# Side-chain replacements in a minibinder against a macro domain

The starting design is a 63-residue minibinder whose two helices and connecting loop lie against a macro domain-containing protein from Actinomycetota. Nothing here was measured: every structure and outcome is a computed prediction.

Target sequence: MLYVVQGSVVEQHADAIVNAANHTLLGGGGVDGAIHRAAGPALLKECRTLGGCRTGEAKATGAYGIRQARHVIHTVGPVYSARRADECRRELESCYRSSCELALELGDASIAFPAISCGVYGYPLEEGLTVALEVLASYAPRFQRVVLALFKSGEYAVARDVAAGLYPVWEGPEGLVVQA

Starting binder: SREERRRRELRRIARQIELVKEELEDSKEFYEKGYVSPEKYREDRRFLRSRLRELRRAYRALQ

Structure prediction before any mutation:
Amino acid sequence: MLYVVQGSVVEQHADAIVNAANHTLLGGGGVDGAIHRAAGPALLKECRTLGGCRTGEAKATGAYGIRQARHVIHTVGPVYSARRADECRRELESCYRSSCELALELGDASIAFPAISCGVYGYPLEEGLTVALEVLASYAPRFQRVVLALFKSGEYAVARDVAAGLYPVWEGPEGLVVQA
Amino acid sequence: SREERRRRELRRIARQIELVKEELEDSKEFYEKGYVSPEKYREDRRFLRSRLRELRRAYRALQ
């Protein structure tokens, strides 16, 4: 099942929690900071061993202090530029696909995502959420649970409207259910 | 209309400016608390300041 929820990705109950990382994998603000804060310093120690990550790719670590998860999957979204919109879309699609494929390889039954690149990387929110929902809908049959988590109420409202424009949706006890 | 599109774009840019400002504050706090390496903090600050300059320029050009 694919769900859209209002909340921090860090708080979701999923085997894999996806981090919107940068190419160094050495922490940052926003979602990245929230994940490092919740996981504790051992996460940064493991991240230092990974040698960074390319845009559109993903790498996994342990979840450490994020006790409801088995892994953190770090993925690097594009820094948005309208001049490169088609390439940014393909890179963003690759983030969602690579993270799902890595989670499946690791034996994870569930995965939770933030809206990758839609913060300071500047990906237009409606367009970015459309990419997320379309790719995640294609992976939903391969997981028990796929979650798209939007922290701010305004972001959640946009995600609900985008999802309703693409698929049948209804409110359930675990969030907005998206029938792909 | 052309004026409606212009005002919508100004609001979008203003929102992005506020997001970058918030991220600068978060990044500084995380660095001071030891959650972010010095190298990473310097890189993030450079990126965010550059982003902020671009957004401010775009805002002024569209006013």

On the binder's first helix, Val20 rests against target Val120, Glu22 pairs with target Lys152, Glu23 hydrogen-bonds to the backbone of target Gly29 and Gly30, and Phe30 covers target Gly33 and Arg37. Val36, in the binder's loop, meets target Gly28. On the second helix, Lys40 lies along target Asn22, Thr24, Leu26 and Gly27, Glu43 bonds to target His23, and Phe47 and Leu48 share a hydrophobic patch of target Val79, Val120 and Tyr121.

## 1. Phe30Arg

Phe30Arg is predicted to strengthen binding and becomes the running best. The arginine lies against target Gly28 instead of Gly33 and Arg37, and the binder shifts. Binder Gln16 gains a hydrogen bond to the target Gly119 backbone, while binder Glu22 loses its salt bridge. The benefit may therefore reflect the new placement more than the arginine's own contact.

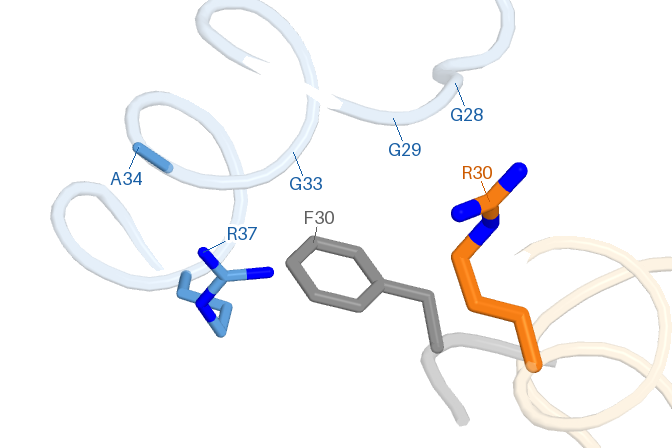
Phe30Arg near target Gly28, Gly33 and Arg37, with the old side chain gray, the new one orange and target residues blue. In every panel, a dashed line is a polar contact in that particular model; a bond that most other predictions lack is treated as absent in the text.

## 2. Arg12Tyr/Lys33Glu/Ser37Ala

This candidate leaves predicted affinity about the same and is not kept. Binder Tyr12, on the first helix, hydrogen-bonds to the target Gly122 backbone, and Ala37 in the binder's loop makes a backbone-to-backbone bond with target Leu26. Binder Glu33 only grazes target Arg37. The pose shifts, and the added contacts bring no net advantage.

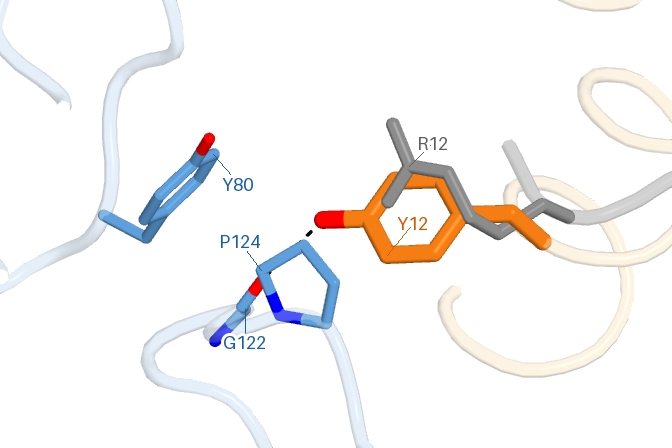
Arg12Tyr beside target Tyr80, Gly122 and Pro124.

## 3. Lys40Glu/Glu43Leu/Arg51Ala

These replacements are predicted to be severely damaging and are dropped. On the binder's second helix, Lys40, Glu43 and Arg51 had hydrogen-bonded to target Gly27, His23 and Val120, respectively. Without them the binder cannot be placed reliably. Losing these polar anchors together is a plausible cause, though their shares cannot be separated.

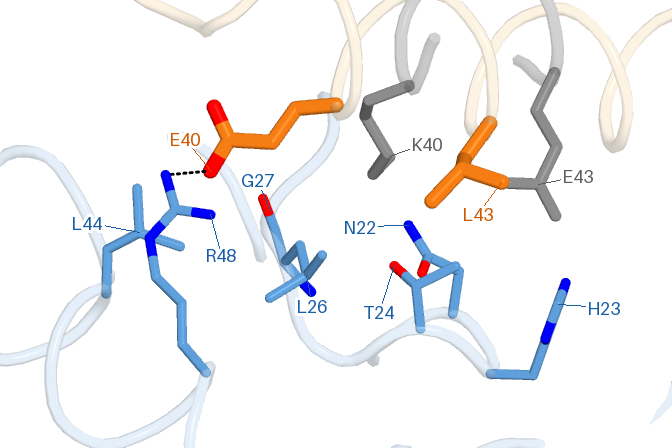
Lys40Glu and Glu43Leu near target His23, Leu26 and Gly27.

## 4. Leu19Val/Glu23Arg/Lys40Glu

Predicted affinity decreases sharply, so the running best stands. Binder Leu19 had touched target Gly119 and Val120, while binder Glu23 and Lys40 bonded to the backbone of target Gly29 and Gly27. No dependable pose emerges afterwards. Both charge reversals also swap hydrogen-bond donor and acceptor roles, which may suit that backbone poorly.

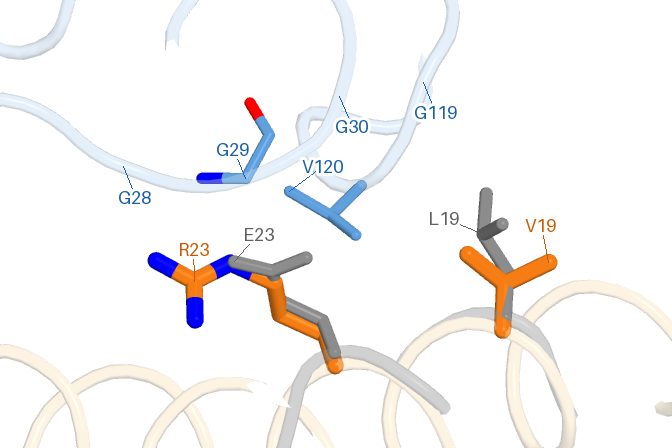
Glu23Arg and Leu19Val, overlaid on the earlier design's pose, near target Gly29, Gly119 and Val120.

## 5. Arg30Phe/Ser37Ala/Lys40Ser

This combination is predicted to strengthen binding greatly and becomes the running best. Restored binder Phe30 spreads over target Gly29, Gly33, Ala34 and Arg37, and binder Ala37 again bonds to the target Leu26 backbone. Binder Ser40 keeps lysine's bond to target Gly27 and adds bonds to target Asn22 and Thr24.

A short hydroxyl side chain may let this target loop nestle closer. Serine is not isolated, however, and since arginine was favored over phenylalanine in candidate 1, the three replacements may depend on one another.

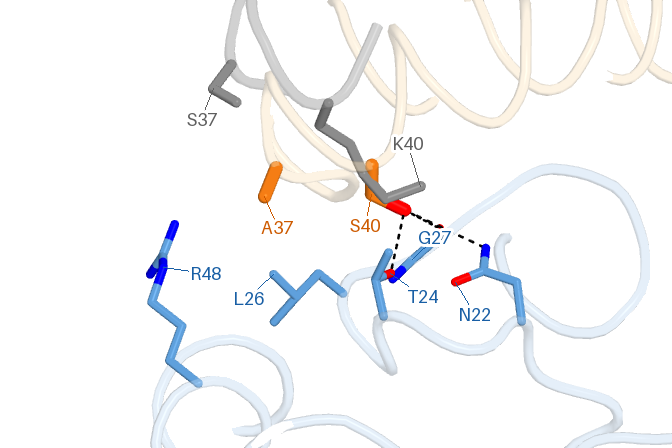
Lys40Ser and Ser37Ala with target Asn22, Thr24, Leu26 and Gly27.

## 6. Ser27Val/Ser40Val/Ala61Arg

These replacements are predicted to weaken binding and are set aside. Binder Val40 still touches target Thr24 and Leu26 but lacks the hydroxyl that bonded to target Asn22, Thr24 and Gly27, a likely source of the decline. Binder Val27 gains contact with target Gly28, and binder Arg61 stays off the interface.

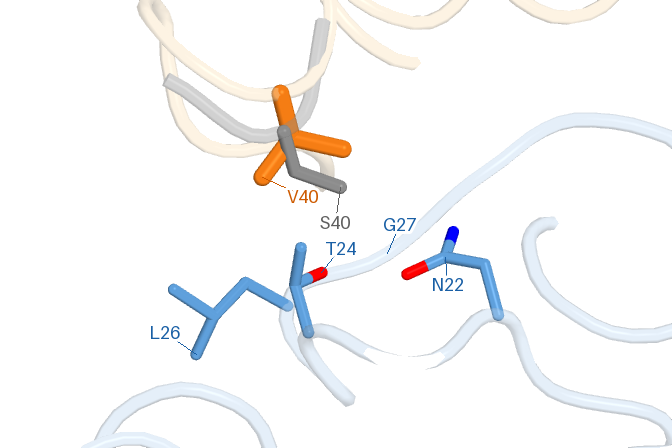
Ser40Val among target Asn22, Thr24, Leu26 and Gly27.

## 7. Phe30Tyr/Tyr35Phe/Asp44Ser

This set is predicted to be tolerated, without displacing the running best. Binder Tyr30 still covers target Gly33, Ala34 and Arg37, and binder Phe35 stays against target His36 and Arg37. Binder position 44 remains peripheral. The rings seem to matter more here than their hydroxyls.

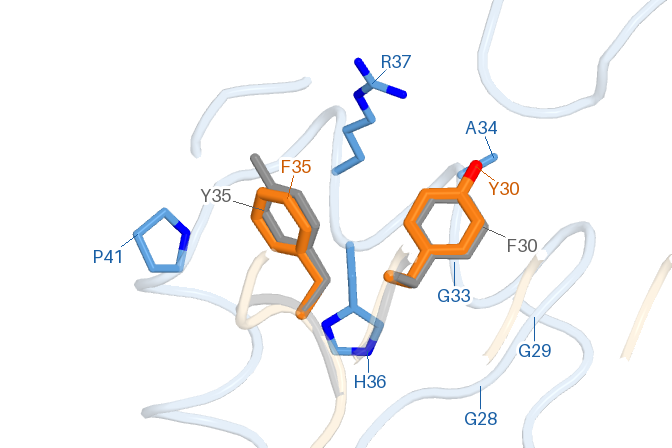
Phe30Tyr and Tyr35Phe near target Gly33, Ala34, His36 and Arg37.

## 8. Gln16Ile/Phe47Met/Arg51Lys

Predicted affinity is essentially unchanged, and nothing is carried forward. Binder positions 16 and 51 lose their bonds to the backbone of target Gly119 and Val120, and binder Met47 keeps target Tyr121 but not Val79. New contacts may compensate: binder Ile16 meets target Gly122, and binder Arg15 engages target Cys118, Leu125 and Glu155.

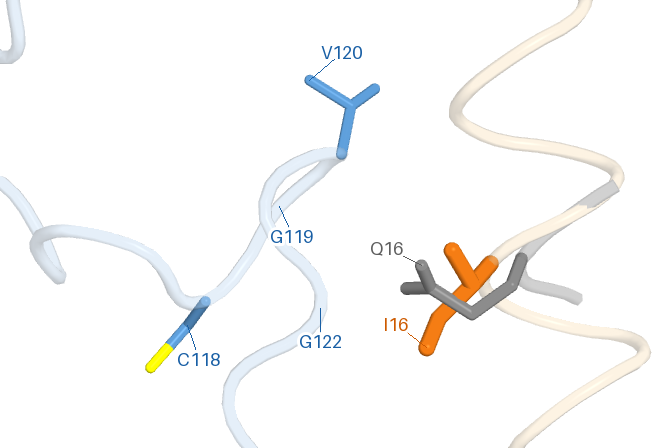
Gln16Ile beside target Cys118, Gly119, Val120 and Gly122.

## 9. Phe47Trp

On its own, Phe47Trp is predicted to be neutral and is not kept. The larger ring retains target Val79 and Tyr121 and also reaches target Val120. The patch apparently has room for an indole, with little reward for the extra coverage.

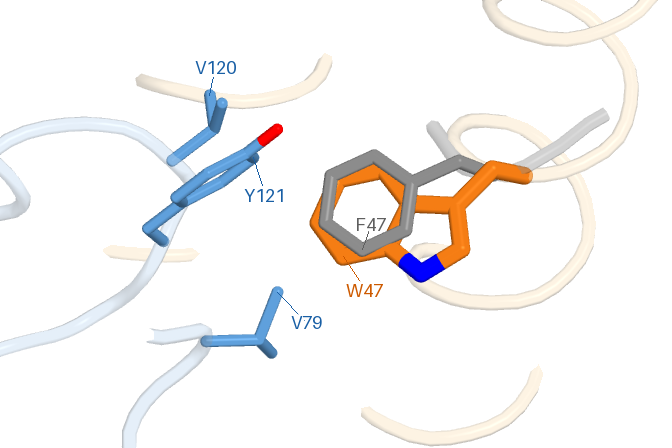
Phe47Trp against target Val79, Val120 and Tyr121.

## 10. Arg12Tyr/Asp44Asn/Phe47Trp

Predicted affinity increases, making this the running best. Binder Tyr12 lies against target Gly122 and bonds to its backbone, where arginine had no lasting contact. Binder Trp47 spans the hydrophobic patch, and binder Glu23 regains its bond to target Gly29. Binder Asn44 removes a charge but holds no stable contact.

Both aromatic replacements appeared earlier in neutral candidates, so the gain could come from Asn44 or from the combination. The contacts do not settle which.

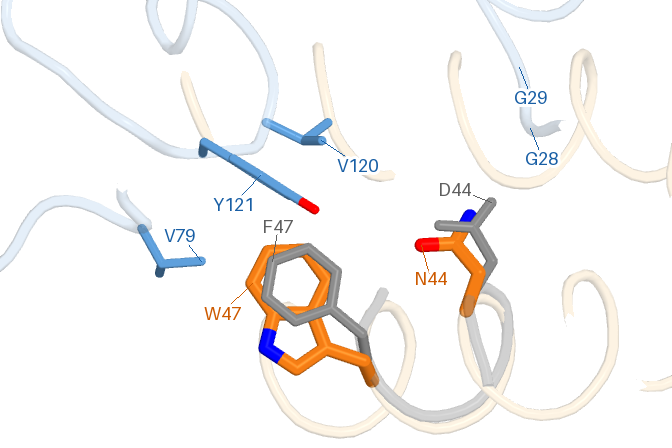
Phe47Trp and Asp44Asn with target Gly28, Gly29, Val79, Val120 and Tyr121.

## 11. Phe30Trp/Glu43Gln/Arg51Val

This candidate is predicted to be damaging and is dropped. Despite its size, binder Trp30 covers less, losing target Gly29 and Ala34. Binder Gln43 gives up the hydrogen bond to target His23, and binder Val51 cannot replace arginine's bond to the target Val120 backbone. Any of these losses could contribute.

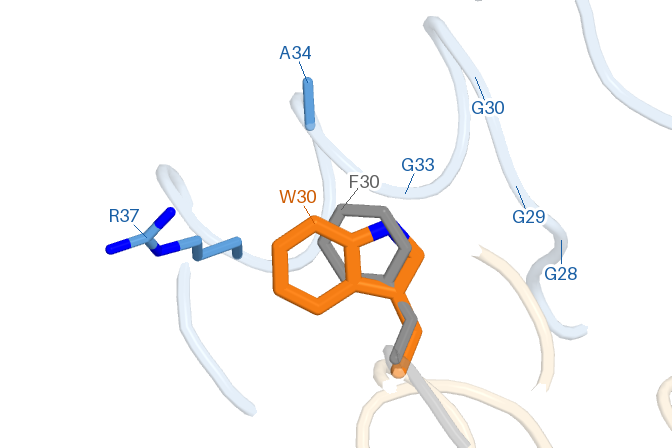
Phe30Trp near target Gly29, Gly33, Ala34 and Arg37.

## 12. Asp26Gln/Phe30Ile/Tyr35Asp

Together these are predicted to weaken binding, so the running best remains. Binder Gln26 gains a bond to the target Gly30 backbone, and binder Asp35 forms a salt bridge with target Arg37 but leaves target His36. Binder Ile30 loses target Ala34 and Arg37. The new polar contacts apparently do not repay the removal of two rings from this target helix.

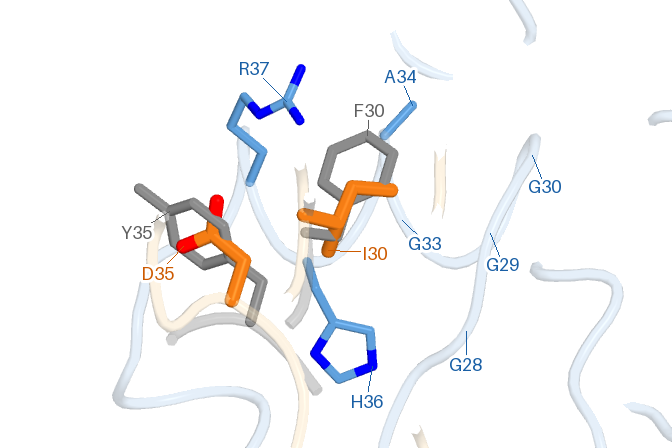
Phe30Ile and Tyr35Asp beside target Gly33, Ala34, His36 and Arg37.

## 13. Tyr12Thr/Leu19Tyr/Trp47Val

Predicted affinity falls steeply, and the candidate is discarded. Binder Thr12 no longer reaches target Gly122, binder Tyr19 loses leucine's fit against target Gly119, and binder Val47 only skims target Val79 and Tyr121. Binder Gln16, Val20 and Glu22 lose contacts too, suggesting a general loosening around the target's Val120 loop.

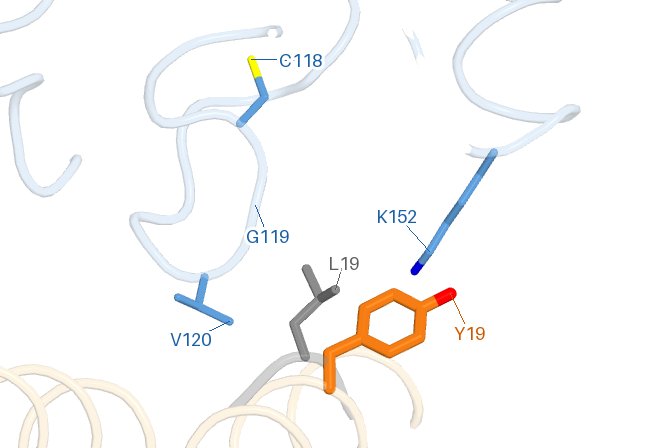
Leu19Tyr near target Cys118, Gly119, Val120 and Lys152.

## 14. Gln16Met/Leu19Gly/Glu39Leu

This trio is predicted to weaken binding greatly and is not kept. Binder Met16 trades the hydrogen bond to target Gly119 for contact with target Val120 and Gly122. Binder Gly19 has no side chain to lay on target Gly119 and may also destabilize its helix. Binder Leu39 loses both glutamate's contact with target Leu26 and its salt bridge to target Arg48.

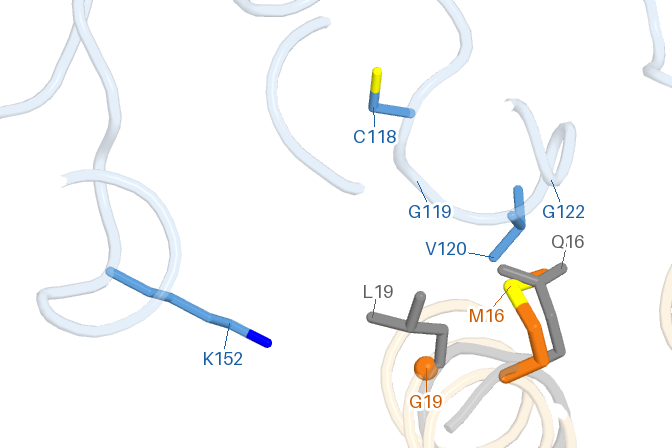
Gln16Met and Leu19Gly with target Gly119, Val120 and Gly122.

## 15. Gln16Glu

Gln16Glu alone lowers predicted affinity, so glutamine stays. The bond to the target Gly119 backbone disappears, and binder Tyr12 no longer sits snugly on target Gly122. Glutamate has glutamine's shape but lacks its amide donor. Since candidate 8 tolerated isoleucine here alongside other replacements, a negative charge near backbone carbonyls may be part of the cost.

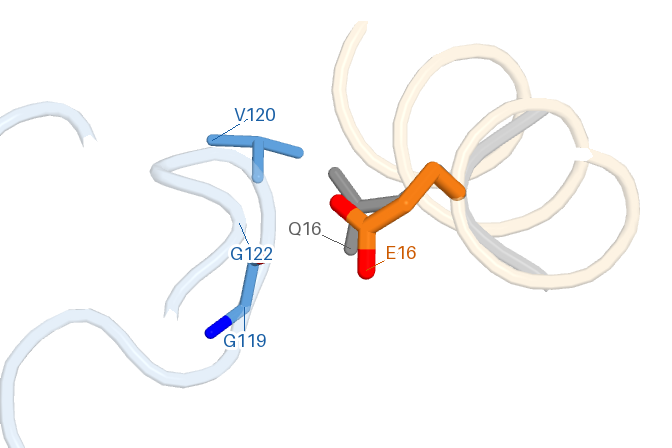
Gln16Glu beside target Gly119, Val120 and Gly122.

## 16. Gln16Ser/Asp26Tyr/Leu48Val

These replacements are predicted to be strongly damaging and are dropped. Binder Ser16 and Val48 fall short of target Gly119 and Val120, respectively, and binder Arg51 loses its backbone bond to target Val120. Binder Tyr26 merely brushes target Gly30. Shortening two side chains that hold the same target loop is a plausible explanation.

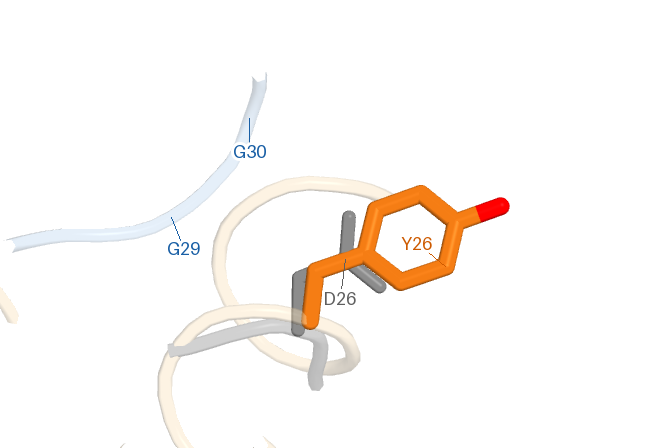
Asp26Tyr near target Gly29 and Gly30.

## What this target wants from a binder

The overall best is candidate 10, with predicted binding far stronger than the start's. It carries Arg12Tyr/Ser37Ala/Lys40Ser/Asp44Asn/Phe47Trp, with position 30 back at phenylalanine.

Final binder: SREERRRRELRYIARQIELVKEELEDSKEFYEKGYVAPESYRENRRWLRSRLRELRRAYRALQ

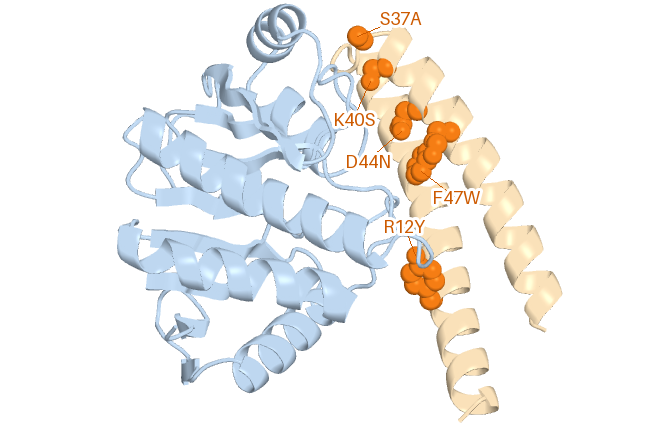
The final complex, with the target pale blue, the binder pale orange and side chains that differ from the start as orange spheres.

The predictions favor a binder that holds two glycine-containing target loops, largely through their exposed backbone. Along target Asn22 to Gly30, they favor a small hydroxyl side chain at binder position 40, together with binder Ala37. Binder Glu23, Glu39 and Glu43 supply polar contacts to target Gly29, Arg48 and His23, although none is tested alone.

Along target Gly119 to Gly122, they favor a neutral amide over an acid at binder position 16, leucines at 19 and 48, and a sizeable hydrophobic group at 47. Binder Tyr12 and Arg51 add hydrogen bonds to the target backbone. Against the target helix bearing Gly33 and Arg37, phenylalanine or tyrosine suits binder positions 30 and 35 in the later designs, though arginine at 30 is preferred in the starting one.

The predictions argue against glutamate at binder position 16. On the evidence of combined replacements, they also disfavor arginine at 23, glutamate or valine at 40, removing both rings at 30 and 35, and shrinking the hydrophobic side chains at 19, 47 or 48.